Client: An exposed glycine lies in a strand of this site, its backbone open to a partner. The target is a DUF4352 domain-containing protein from Halobacteria, and the binder is a nanobody.

Target sequence: MKRRTVLGMAATVCGTVAAGCLGSTVAGDVVRNETPLELSHDYEIQGTPSGTRVVVDVTAKNGGESPITPDGRVPQLSCAFLNESEETLHQSGVQPVEPIDVSETASFEFSLGTRVDEVTRYELGVDWIDA

Starting nanobody: QVQLQESGGGLVQAGGSLRLSCAASGRTSSIQSMGWFRQAPGKEREFVATIKVVGGKTYYTDSVKGRFTISRDNAKNTVYLQMNSLKPDDTAVYYCAASPQLNDDDFPPEEYYYWGQGTQVTVSS

How do they meet?

Consultant: Structures and outcomes alike come from computation, with no assay behind them. Numbering runs sequentially along each chain, without an antibody scheme. In the binder's CDR3, Leu102 pairs backbone to backbone with that glycine, Gly93, while Gln101, Glu111 and Tyr113 hydrogen-bond to target Ser92, His90 and Arg53, respectively. Gln32 in CDR1 meets target Val94 and Gln95, and Val53 and Val54 in CDR2 rest against target Val97.

Client: What comes of changing binder serine 30 to arginine and glutamine 101 to aspartate?

Consultant: Predicted affinity falls sharply. Ser30 in CDR1 has no lasting contact, but Gln101 hydrogen-bonds to target Ser92 and the backbone of target Ser111. The candidate cannot be placed reliably, and this pair alone cannot show which change is responsible.

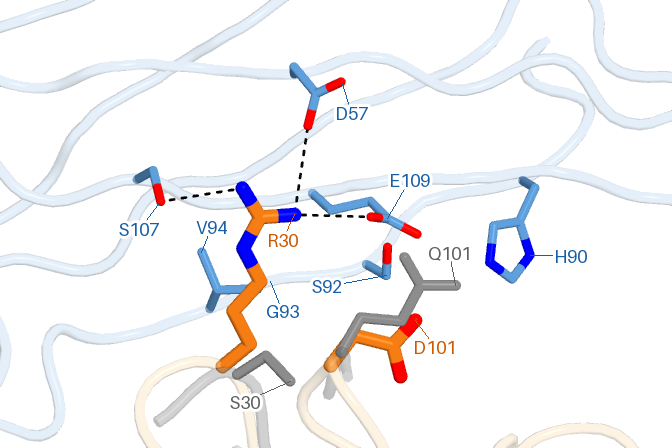
Serine 30 to arginine and glutamine 101 to aspartate, with old side chains gray, new ones orange, and target residues including Ser92 and Glu109 blue. The close-ups each come from a single predicted structure, whose polar contacts are dashed; the text follows the consensus of the predictions, so the two can differ.

Client: And glutamine 32 to arginine with valine 53 to tryptophan?

Consultant: That is strongly disfavored by the calculation. In the parent, Gln32 bonds to the backbone of target Gln95, and Val53 touches target Val97. Larger side chains may crowd this stretch, though there is no dependable structure to confirm it.

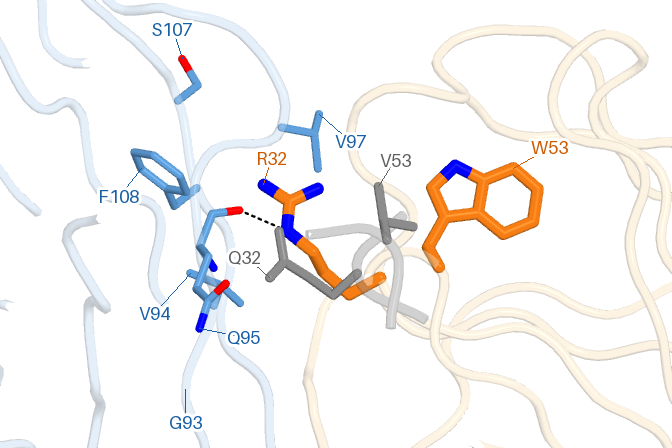
Glutamine 32 to arginine and valine 53 to tryptophan, with target Val94, Gln95 and Val97.

Client: What about glycine 55 to arginine, in CDR2?

Consultant: It is computed to be unfavorable. Gly55 only grazes target Ala131, whereas arginine lies against it and hydrogen-bonds to the target backbone at Gly72, Ile129 and Asp130. Those additions do not explain the loss. Perhaps the loop needs a backbone shape that glycine adopts most easily.

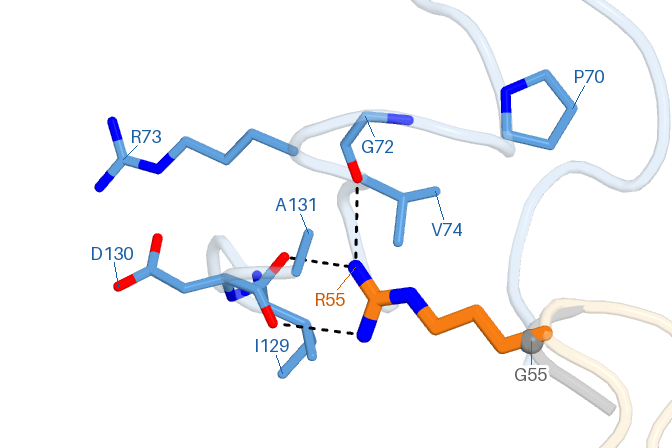
Glycine 55 to arginine, with target Gly72, Ile129, Asp130 and Ala131.

Client: How does glutamine 101 to aspartate fare alone?

Consultant: It is predicted to be severely damaging. The parent's bonds to target Ser92 and Ser111 give way to a complex with no trustworthy arrangement. Aspartate is shorter and negatively charged, so repulsion from nearby target Glu109 is a plausible cause.

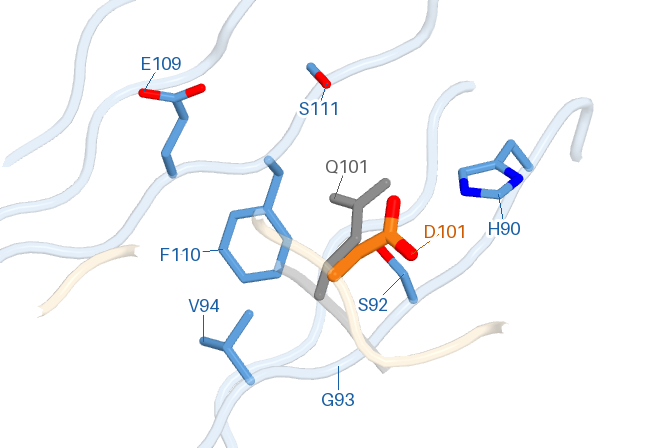
Glutamine 101 to aspartate, with target Ser92, Glu109 and Ser111.

Client: Suppose glutamine 101 to aspartate comes with asparagine 103 to leucine?

Consultant: Again, predicted affinity falls steeply. The parent's Asn103, in CDR3, skims target His90, Gln91 and Ser92. A hydrophobic residue there does not rescue the aspartate, and the binder's placement stays uncertain.

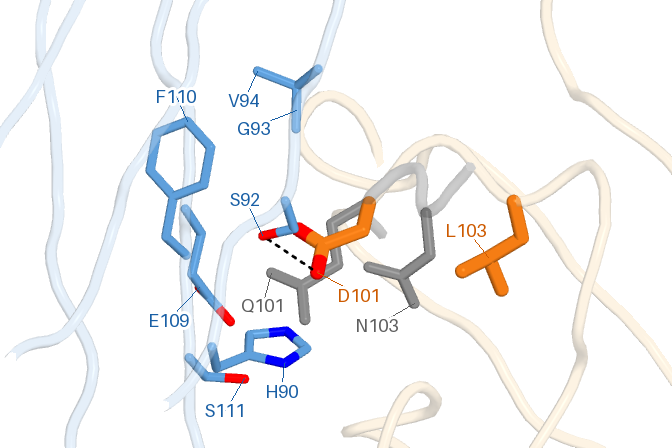
Glutamine 101 to aspartate and asparagine 103 to leucine, with target His90, Ser92 and Glu109.

Client: What about proline 100 to lysine and glutamate 111 to serine, both in CDR3?

Consultant: The pair is predicted to be advantageous, and this candidate becomes the parent. Pro100 hardly reaches target Val94 and Glu109, but Lys100 forms a salt bridge with Glu109. Binder Ser111 gives up the glutamate's bond to target His90. Binder Gln32 also loses its packing against target Gln95, and Tyr113 its bond to target Ser111. The charge pairing probably outweighs these losses, although neither change is isolated here.

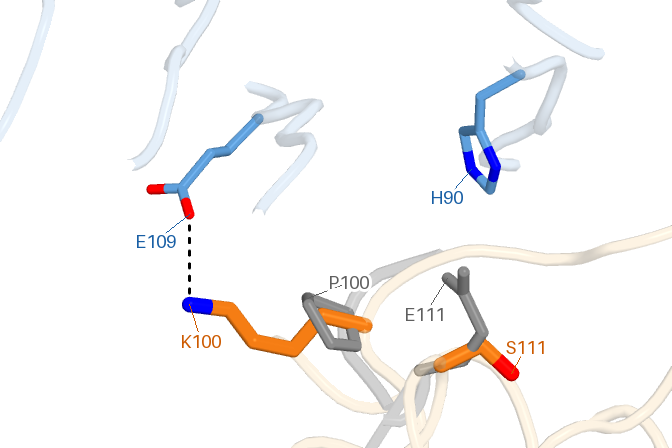
Proline 100 to lysine and glutamate 111 to serine, with target His90 and Glu109.

Client: On that parent, what does glycine 55 to asparagine do?

Consultant: It is computed to be highly unfavorable. Glycine's faint contact with target Ala131 seems little to lose, yet the candidate has no convincing docked position. Since asparagine and arginine differ so much, glycine's small size or flexibility may be what matters.

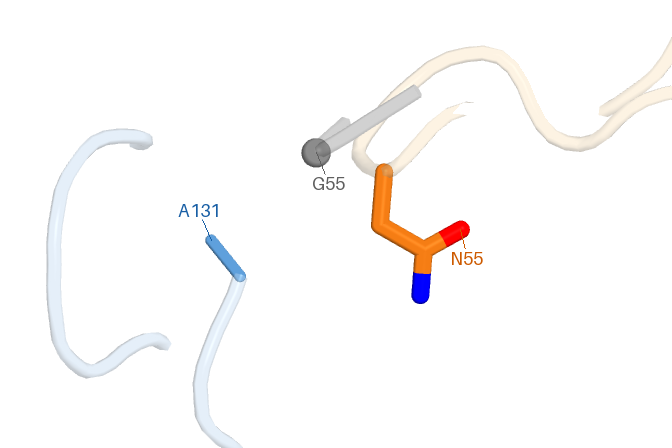
Glycine 55 to asparagine, with target Ala131.

Client: And in CDR1, serine 29 to phenylalanine with isoleucine 31 to proline?

Consultant: Predicted affinity falls a long way. Ser29 brushes target Val97 and Glu98, while Phe29 finds no steady partner. Position 31 stays at the fringe of Val97, and binder Gln32 regains its packing on target Gln95. These contacts leave the loss unexplained, though proline might distort the loop.

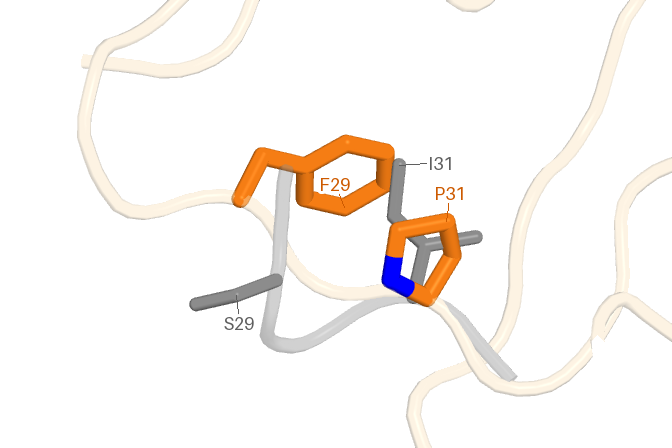
Serine 29 to phenylalanine and isoleucine 31 to proline, with the old binder laid onto the new pose and no target residue near enough to draw.

Client: How about glutamine 101 to asparagine with leucine 102 to tryptophan?

Consultant: The calculation disfavors it. Asn101 stays against target Ser92 without glutamine's hydrogen bonds. Trp102 keeps the backbone pairing with target Gly93 but trades Gln95 for Gln76. Binder Asn103 gains a bond to the backbone of target Gln91, while Val54 loses target Val74, suggesting that the bulky ring shifts the binder.

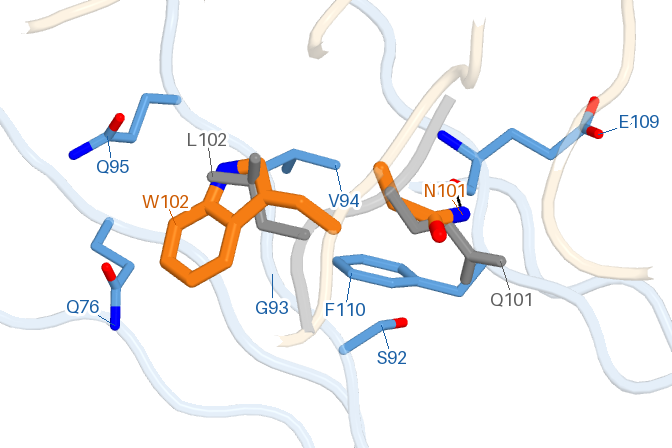
Glutamine 101 to asparagine and leucine 102 to tryptophan, with target Gln76, Ser92, Gly93 and Gln95.

Client: And glutamine 101 to asparagine by itself?

Consultant: Predicted affinity rises, so Asn101 joins Lys100 and Ser111 in the parent. It still rests on target Ser92, and exchanges the bonds to target Ser92 and Ser111 for one to the Glu109 backbone. Binder Gln32 also settles back against target Gln95. The shorter neutral amide seems to fit better, which points to tryptophan as the liability in the previous candidate.

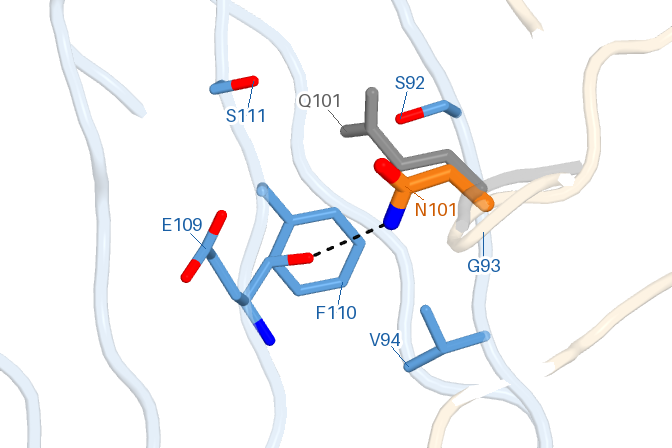
Glutamine 101 to asparagine, with target Ser92, Glu109 and Ser111.

Client: What happens with lysine 100 to phenylalanine?

Consultant: That is predicted to be very damaging. The salt bridge to target Glu109 disappears, and the ring makes only glancing contact with target Val94. This single change supports the idea that a positive charge here matters more than hydrophobic bulk.

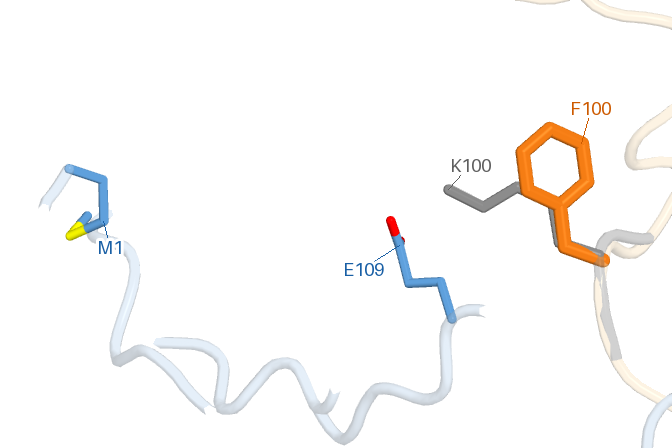
Lysine 100 to phenylalanine, with target Met1 and Glu109.

Client: What of asparagine 103 to leucine alone?

Consultant: It is disfavored by the calculation. The light contacts with target His90, Gln91 and Ser92 fade, although binder Leu102 gains packing against target Gln76 and Val94. A polar side chain may suit this polar edge better than an exposed leucine.

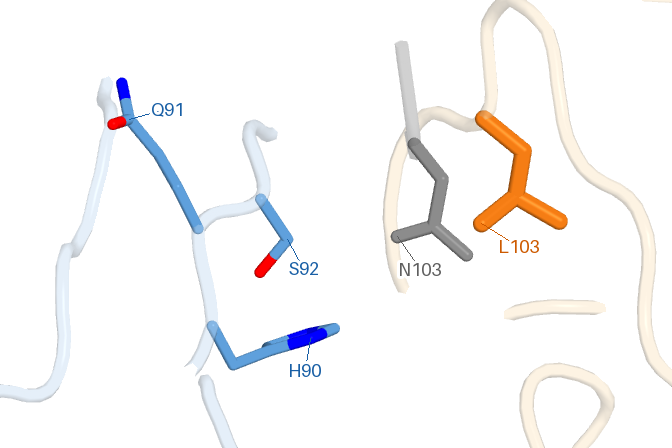
Asparagine 103 to leucine, with target His90, Gln91 and Ser92.

Client: How do glycine 55 to arginine and leucine 102 to isoleucine fare together?

Consultant: They are computed to be strongly unfavorable. Arg55 bonds to the backbone of target Gly72 and leans on Ala131. Ile102 retains leucine's contacts with target Gly93 and Gln95 and adds Val94. Nothing there explains the drop, but arginine is suspect from its earlier showing alone.

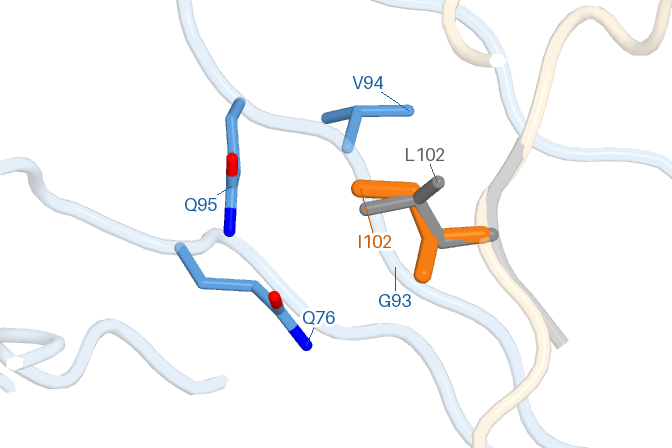
Leucine 102 to isoleucine, with target Gln76, Gly93, Val94 and Gln95.

Client: And asparagine 101 to aspartate with leucine 102 to isoleucine?

Consultant: Predicted affinity falls. Asp101 remains against target Ser92 but loses the bond to the Glu109 backbone, while Ile102 again adds target Val94. Unlike asparagine, aspartate has no side-chain hydrogen-bond donor, which may account for the loss. Isoleucine's own effect remains unknown.

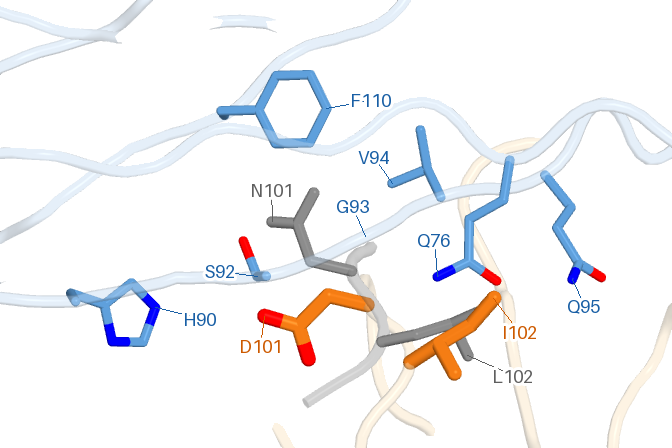
Asparagine 101 to aspartate and leucine 102 to isoleucine, with target Ser92, Gly93, Val94 and Gln95.

Client: What if glycine 55 to arginine accompanies asparagine 103 to leucine?

Consultant: The calculation heavily disfavors that candidate. Arg55 reaches target Ala131 and the backbone of Pro70 and Gly72, while Leu103 keeps just a trace of contact with target Ser92. Binder Leu102 gains target Gln76 and Val94, but Val54 loses target Val74. Each change is unfavorable alone, and their costs may accumulate.

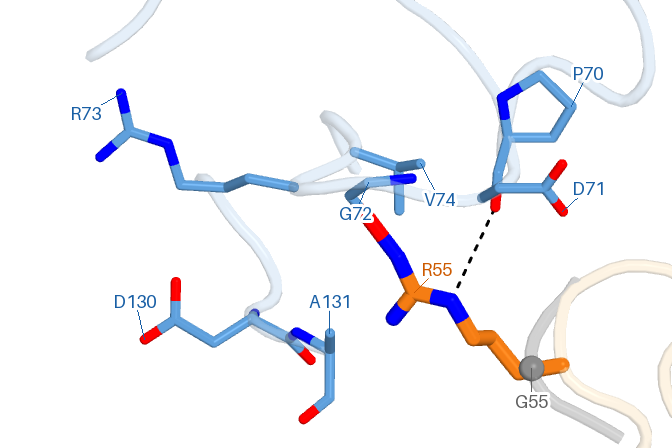
Glycine 55 to arginine, with target Pro70, Gly72, Val74 and Ala131.

Client: And glycine 55 to arginine with asparagine 101 to aspartate?

Consultant: This is predicted to be highly damaging. Arg55 bonds to the target backbone at Gly72, Ile129 and Asp130. Asp101 bonds to target Ser92 instead of the Glu109 backbone. The new bonds apparently cannot make up for removing glycine and putting an acid near Glu109.

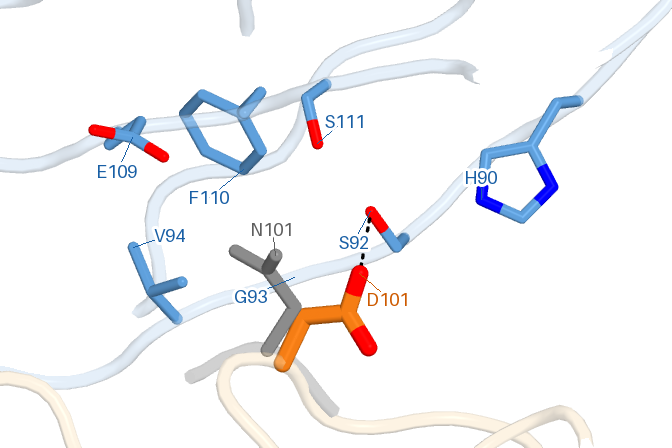
Asparagine 101 to aspartate, with target Ser92, Glu109 and Ser111.

Client: Which design comes out best overall?

Consultant: The one carrying proline 100 to lysine, glutamine 101 to asparagine and glutamate 111 to serine. It is computed to be far more favorable than the start, though its interface is predicted with only moderate confidence.

Final nanobody: QVQLQESGGGLVQAGGSLRLSCAASGRTSSIQSMGWFRQAPGKEREFVATIKVVGGKTYYTDSVKGRFTISRDNAKNTVYLQMNSLKPDDTAVYYCAASKNLNDDDFPPESYYYWGQGTQVTVSS

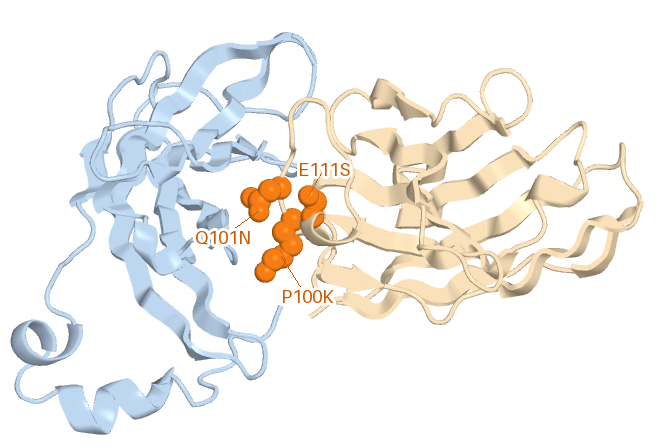
The whole final complex, with the target pale blue, the binder pale orange and side chains that differ from the start as orange spheres.

Client: So what does this target want from a binder?

Consultant: The predictions favor a CDR3 with a positive Lys100 for the target's Glu109 side chain, a short neutral amide at 101 for the Glu109 backbone and Ser92, and Leu102 pairing its backbone with target Gly93. Around that core, the best design keeps Gln32 against target Val94 and Gln95, and compact hydrophobic Val53 and Val54 on the target patch formed by Pro70, Val74 and Val97. The bond from binder position 111 to target His90 appears dispensable.

They also favor keeping the binder's Gly55 and polar Asn103, and avoiding aspartate at 101, phenylalanine at 100 and tryptophan at 102. The changes in CDR1 and at Val53 are disfavored only as pairs, so their separate effects are unresolved. Extra contacts alone are a poor guide here: arginine at 55 repeatedly adds hydrogen bonds while predicted affinity falls.